# Side-chain requirements of a nanobody against a fungal Aha1-like domain

A site that mixes exposed aromatic rings with polar loops poses a double problem: a binder must cover the nonpolar surface while leaving nearby amides with hydrogen-bond partners. The site examined here belonged to an Activator of Hsp90 ATPase homologue 1/2-like C-terminal domain-containing protein from Sordariomycetes. All structures and binding effects reported here were predicted, not measured.

Target sequence: MNLDQQLTAVSRTVERTTLESGDEGRIITISQTFDIDAPTLWETCTKPDKIKQFFSPVSGNLSVNGRFQVENNASGIIEKCVPPSNFRMSWEFGGSTSWVEVCIRKVSETQSRLELSHTAPVDKHWEEYGAGAGGVGWEMSFAGLAYHLKGVKVRPEWFGQDETKTYLAKCSEAWGGAAVLGGEDPEVVKERVERTTGFYVPG

Starting nanobody: QVQLVESGGGLVQPGRSLRLSCAASGYDLGNGRVAWYRQAPGKQRELVASILGLRYTTYADSVKGRFTISRDNGKNTVYLQMNSLKPEDTAVYYCNVGNKKYWGQGTQVTVSS

Backbone model:
Amino acid sequence: MNLDQQLTAVSRTVERTTLESGDEGRIITISQTFDIDAPTLWETCTKPDKIKQFFSPVSGNLSVNGRFQVENNASGIIEKCVPPSNFRMSWEFGGSTSWVEVCIRKVSETQSRLELSHTAPVDKHWEEYGAGAGGVGWEMSFAGLAYHLKGVKVRPEWFGQDETKTYLAKCSEAWGGAAVLGGEDPEVVKERVERTTGFYVPG
Amino acid sequence: QVQLVESGGGLVQPGRSLRLSCAASGYDLGNGRVAWYRQAPGKQRELVASILGLRYTTYADSVKGRFTISRDNGKNTVYLQMNSLKPEDTAVYYCNVGNKKYWGQGTQVTVSS
Repeated sequence: MNLDQQLTAVSRTVERTTLESGDEGRIITISQTFDIDAPTLWETCTKPDKIKQFFSPVSGNLSVNGRFQVENNASGIIEKCVPPSNFRMSWEFGGSTSWVEVCIRKVSETQSRLELSHTAPVDKHWEEYGAGAGGVGWEMSFAGLAYHLKGVKVRPEWFGQDETKTYLAKCSEAWGGAAVLGGEDPEVVKERVERTTGFYVPG
Repeated sequence: QVQLVESGGGLVQPGRSLRLSCAASGYDLGNGRVAWYRQAPGKQRELVASILGLRYTTYADSVKGRFTISRDNGKNTVYLQMNSLKPEDTAVYYCNVGNKKYWGQGTQVTVSS
């Protein structure tokens, strides 16, 4: 898989929002069209046996109002599930709660589009790292899915390669660009991008 | 204030195992990169292992197959399982995040008969 093509295949937006609590929040949205029909993409993204092949093992109760656990990572409640197109869940990680919504739509008989929106409070973590902290993490998940759909095993050594390090740094910059287009101060975003790159990629 | 605390070092005989832990406070490890480095007396600090997310790992050639890095984000902690230890593994082991910005105080590992 060509990582430059992967970088350009992803669409990224950052939007302001007000959380149900009344607190200020942000929505980051990552989307990509894959060469797979929509029903198959839905199964790939919702069946634990399939999710573990490109993302992580998932356990718990995956029905509406059930509690899921991503192994050694986030947990939460499945808040809404509308097969075969949409699900939403809380995302409880590091003592904080955010929300993830996944939408799948048909593009053609052989292509479908995956859209993931992650809504989070503007807290200390956001102020330090901005959109890229979550965004680069989701980029790795989308790249993993792209490898999986091409029959390529996700290799543990993937990010240690120079091409991958460059790709992740460019992802961090791309989320900075999306944040600026979404109304964030370019000077603040520049510092956040640098910190996010340091968070994911050695120097 | 960012604080990284390594633990689990000690004196062991060759062929034995140790498990190192790095607990972070004031820094959310998240899915970011975390690394273990080591420094033997008179040598430069060298990368031993790193992990990005849950599954992407790198290892120095000298430890491949013997050491395993892992993380538990629920505990904001990273681990280094060190099996089949050799005298050459003797060093102070350091946890690092933020692209060499934040370091722990280190934990001594000594492998000797």

Numbering is sequential along each chain and follows no antibody scheme. In the starting model, the nanobody's CDR2 loop covered target M140, F159 and Y200, CDR1 met target F199, and CDR3 reached target G198, P202 and G203. Each variant was built from the best design so far, and every swap refers to a binder residue.

## CDR1 beside target F199

Giving the starting design Y27V was predicted to weaken binding. The tyrosine had rested against target F199, whereas valine met target Y129, and binder N31 lost its hydrogen bond to target N73. The short side chain probably could not replace the contact between rings. Y27 was retained.

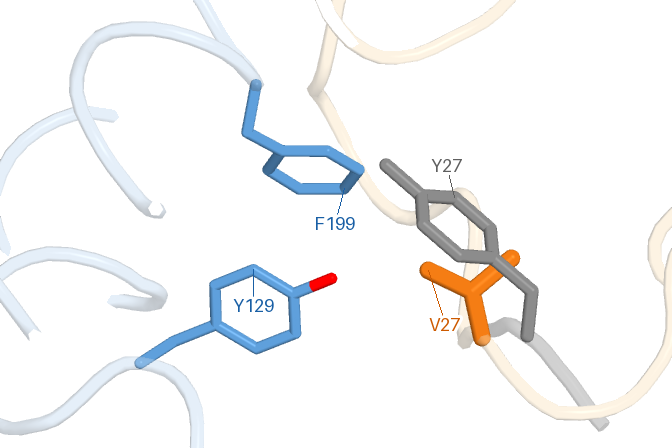
Y27V with target Y129 and F199, showing the old side chain in gray, the new one in orange and target residues in blue. Dashes in these pictures mark polar contacts in a single prediction; the description keeps to bonds found in a majority of the models.

Against the starting design, Y27F was predicted to make a far poorer binder and was dropped. Phenylalanine kept the contact with target F199 and added Y129, so the contacts did not explain the loss. Both replacements lacked the tyrosine hydroxyl, which may have mattered.

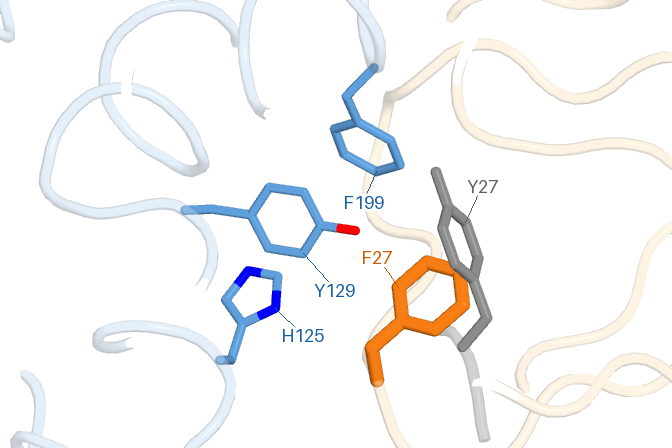
Y27F with target H125, Y129 and F199.

## CDR2 and CDR3 around the aromatic patch

The variant combining L54M and T58I was computed to bind better, and both swaps were carried forward. Methionine lay against target N72 and N73, as leucine had. Position 58 exchanged target G160 for E157 and F159, while binder N99 lost contact with target P202. Added nonpolar contact was a plausible cause, although this variant could not separate the swaps.

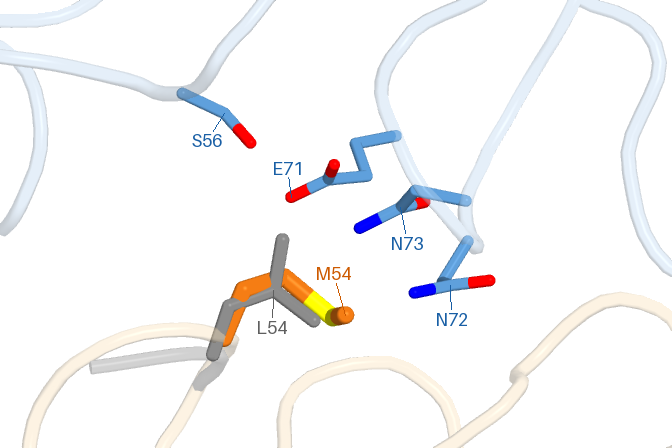
L54M with target S56, E71, N72 and N73.

When G98H was introduced into CDR3, predicted binding improved, and the swap was kept. Glycine had only grazed target G198, but histidine reached target Y129, R195, G198 and F199. Its flat, polar ring apparently filled vacant space among aromatic and charged neighbours.

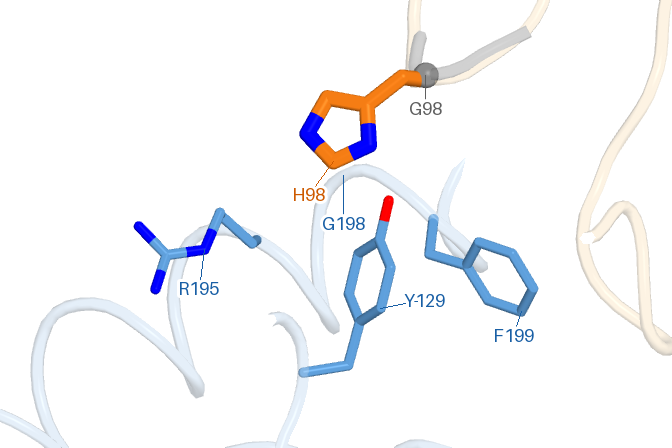
G98H with target Y129, R195, G198 and F199.

## The surface around target F159

With Y56G in CDR2, the nanobody was expected to bind far worse. The tyrosine had covered target V154, P156, W158 and F159, and the glycine variant could not be placed reliably on the target. The swap probably removed a broad hydrophobic contact and may also have loosened the loop.

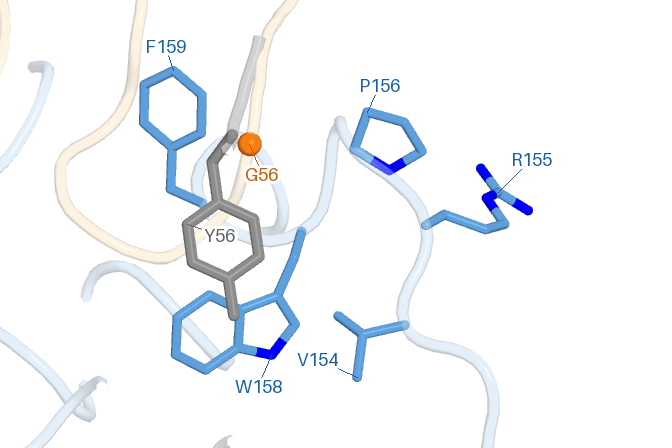
Y56G laid onto the earlier design's pose, with target V154, P156, W158 and F159.

R33W in CDR1 left predicted binding about the same, so arginine stayed. Both residues contacted target F159 and P202 and formed a main-chain hydrogen bond with target F199. The position seemed to depend on its backbone and some side-chain bulk more than on charge.

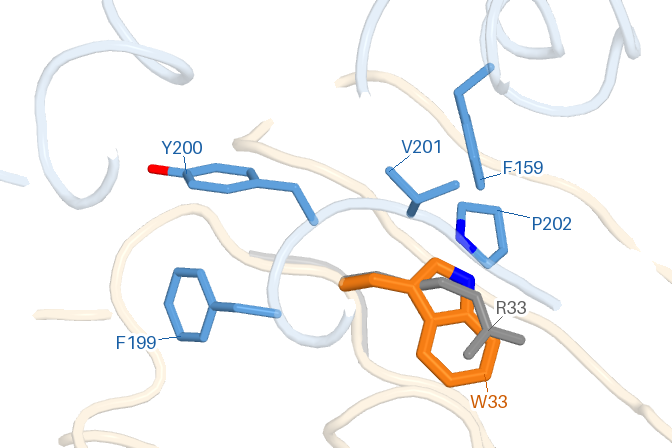
R33W with target F159, F199 and P202.

The CDR2 reversion I58T was computed to bind far worse than the best design so far. Contact with target E157 and F159 gave way to a marginal touch on G160, although binder N99 regained target P202. This variant isolated the value of I58, probably because its larger, nonpolar side chain suited the target's phenyl ring.

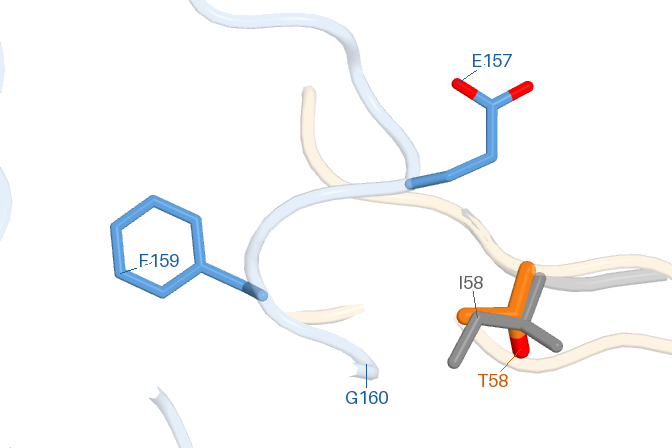
I58T with target E157, F159 and G160.

## CDR1 beside target H125

With D28I, modelled binding improved, and the variant became the best design so far. Aspartate and isoleucine both lay against target H125, so no new partner explained the gain. A hydrocarbon side chain may have covered the ring without the cost of stripping water from a carboxylate.

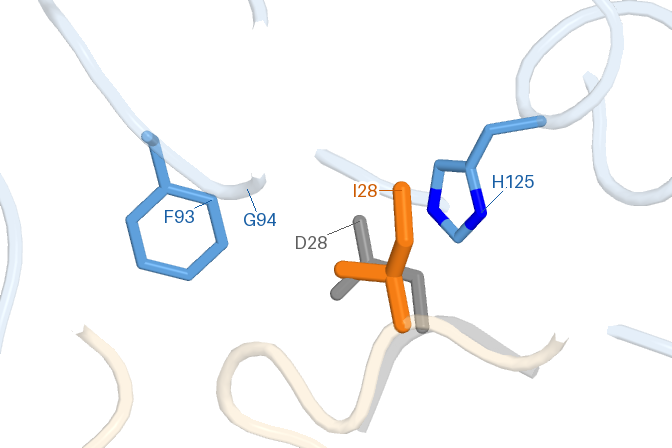
D28I with target F93, G94 and H125.

## CDR2 and CDR1 over target M140, F159 and Y200

Giving the binder Y56Q was predicted to weaken binding. Glutamine held on to target F159 but lost P156 and W158. Binder T57 also lost its backbone hydrogen bond to target P156, and binder R33 and I58 parted from target F159 and E157, respectively. The tyrosine ring appeared to help seat its neighbours, and it was retained.

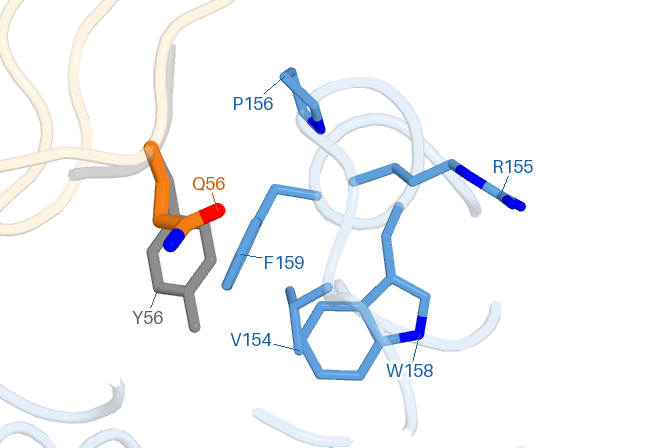
Y56Q with target P156, W158 and F159.

L52Y was predicted to make a far poorer binder. Leucine had nestled among target M140, F159 and Y200, whereas tyrosine met F159 and P202. Binder Y56 shifted from target P156 and W158 to V154, and binder R33 lost target F159. The ring was probably too large for the space that leucine occupied.

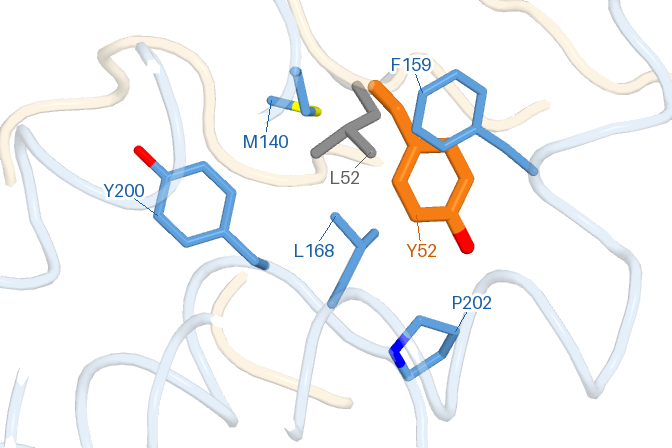
L52Y with target M140, F159, Y200 and P202.

The I58K variant was computed to bind worse. Lysine gave up target E157 and F159 and only brushed G160, while binder R33 again lost target F159. Despite the nearby glutamate, a positive charge did not appear to substitute for nonpolar contact.

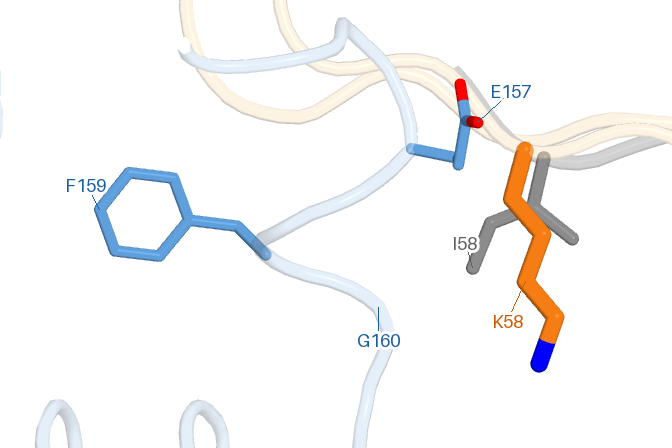
I58K with target E157, F159 and G160.

When N31D in CDR1 and I58N in CDR2 were introduced together, predicted binding declined. Aspartate lost the hydrogen bond to target N73, perhaps because it lacks asparagine's donor group, and lay loosely near target M140, F199 and Y200. Binder N58 lost target E157 and F159, as threonine and lysine had. Either swap could have been responsible, and neither was kept.

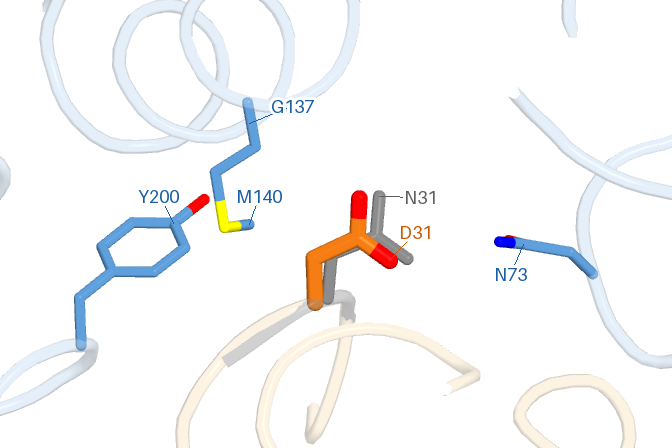
N31D with target N73, G137, M140 and Y200.

With S50F and L52F, the nanobody was expected to bind far worse. Binder F50, like serine, made only glancing contact near target F159. Binder F52 kept target M140 and F159 but traded Y200 for L168, and binder Y56 again left target P156 and W158. The resemblance to L52Y suggested crowding, although neither swap was tested alone.

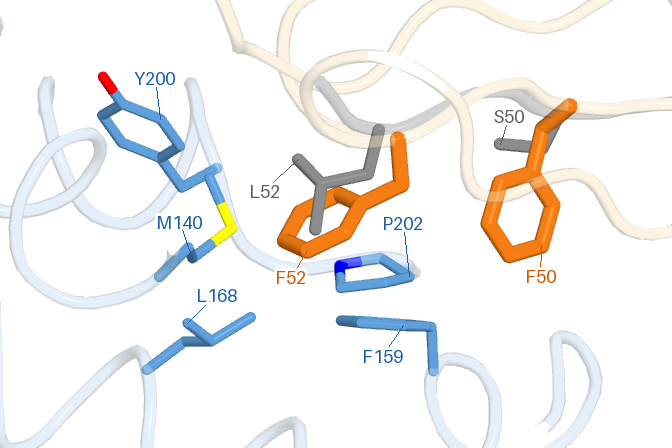
S50F and L52F with target M140, F159, L168, Y200 and P202.

The pair I51W and T57F was predicted to leave a much weaker binder. Binder I51 had lain at the fringe of target F159, and binder T57 had shared a backbone hydrogen bond with target P156. Two large rings may have distorted CDR2, but the variant gave no dependable binding arrangement from which to judge.

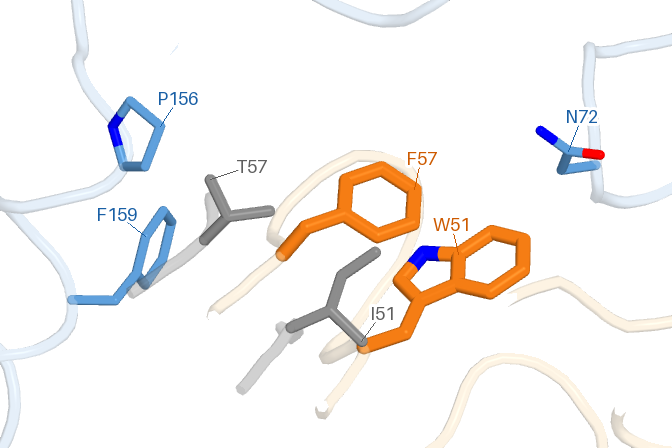
I51W and T57F with target N72, P156 and F159.

The variant carrying L52Y and T57H was computed to bind far worse. Tyrosine again lost target M140 and Y200, and histidine stayed near target P156 without the backbone hydrogen bond. Because L52Y alone had already caused a large predicted loss, the effect of T57H remained unresolved.

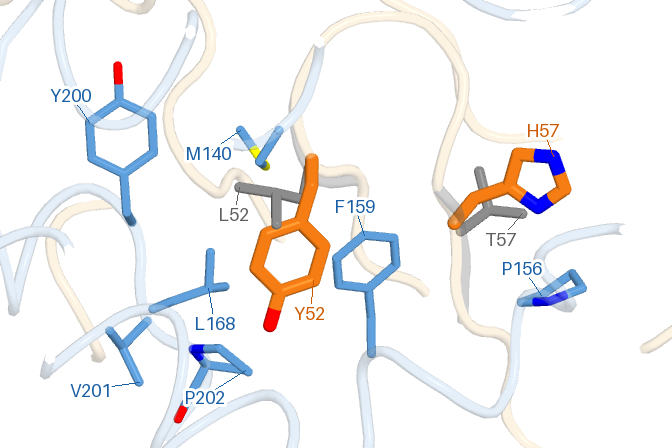
L52Y and T57H with target M140, P156, F159, Y200 and P202.

When G32L was introduced into CDR1, predicted binding fell sharply. Glycine had sat just within reach of target F199 and Y200, and the leucine variant's placement was too uncertain to interpret. There may have been no room for a side chain, or the loop may have needed a conformation favored by glycine.

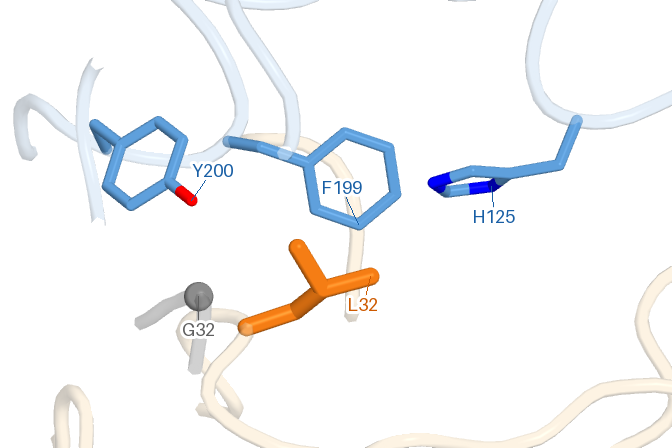
G32L with target H125, F199 and Y200.

## The whole interface

The best design overall carried D28I, L54M, T58I and G98H. It was predicted to bind far better than the starting nanobody, and its interface was modelled with confidence.

Final nanobody: QVQLVESGGGLVQPGRSLRLSCAASGYILGNGRVAWYRQAPGKQRELVASILGMRYTIYADSVKGRFTISRDNGKNTVYLQMNSLKPEDTAVYYCNVHNKKYWGQGTQVTVSS

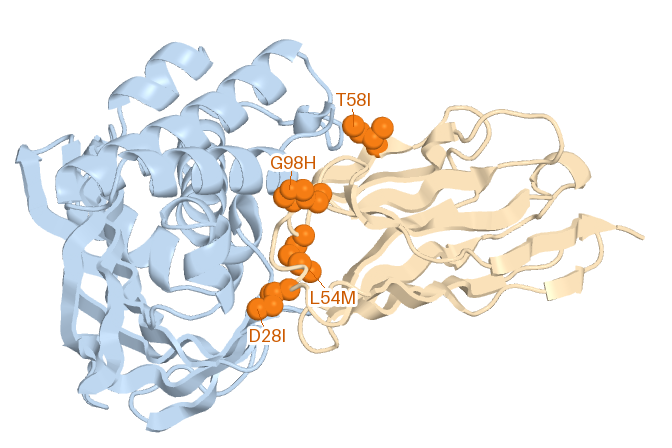
The final complex, with the target in pale blue, the binder in pale orange and side chains that differ from the start as orange spheres.

The predictions favored a closely fitted hydrophobic CDR2 around target F159: leucine at binder position 52, tyrosine at 56 and isoleucine at 58. Around target F199 and H125, they favored tyrosine at binder position 27, nonpolar isoleucine at 28 and a space-filling histidine at 98. Binder position 33 accepted arginine or tryptophan, and the contribution of M54 was never isolated. Backbone hydrogen bonds from binder R33, T57, N99 and framework N73, with a further hydrogen bond from N31, supplied much of the polar contact.

The predictions disfavored small, polar or charged replacements at binder positions 56 and 58, aromatic rings at 52, replacement of Y27 even by phenylalanine, and bulk at G32 or at 51 and 57 together. Added size appeared to help where there was open surface to cover, and to hurt where the loops already fitted closely.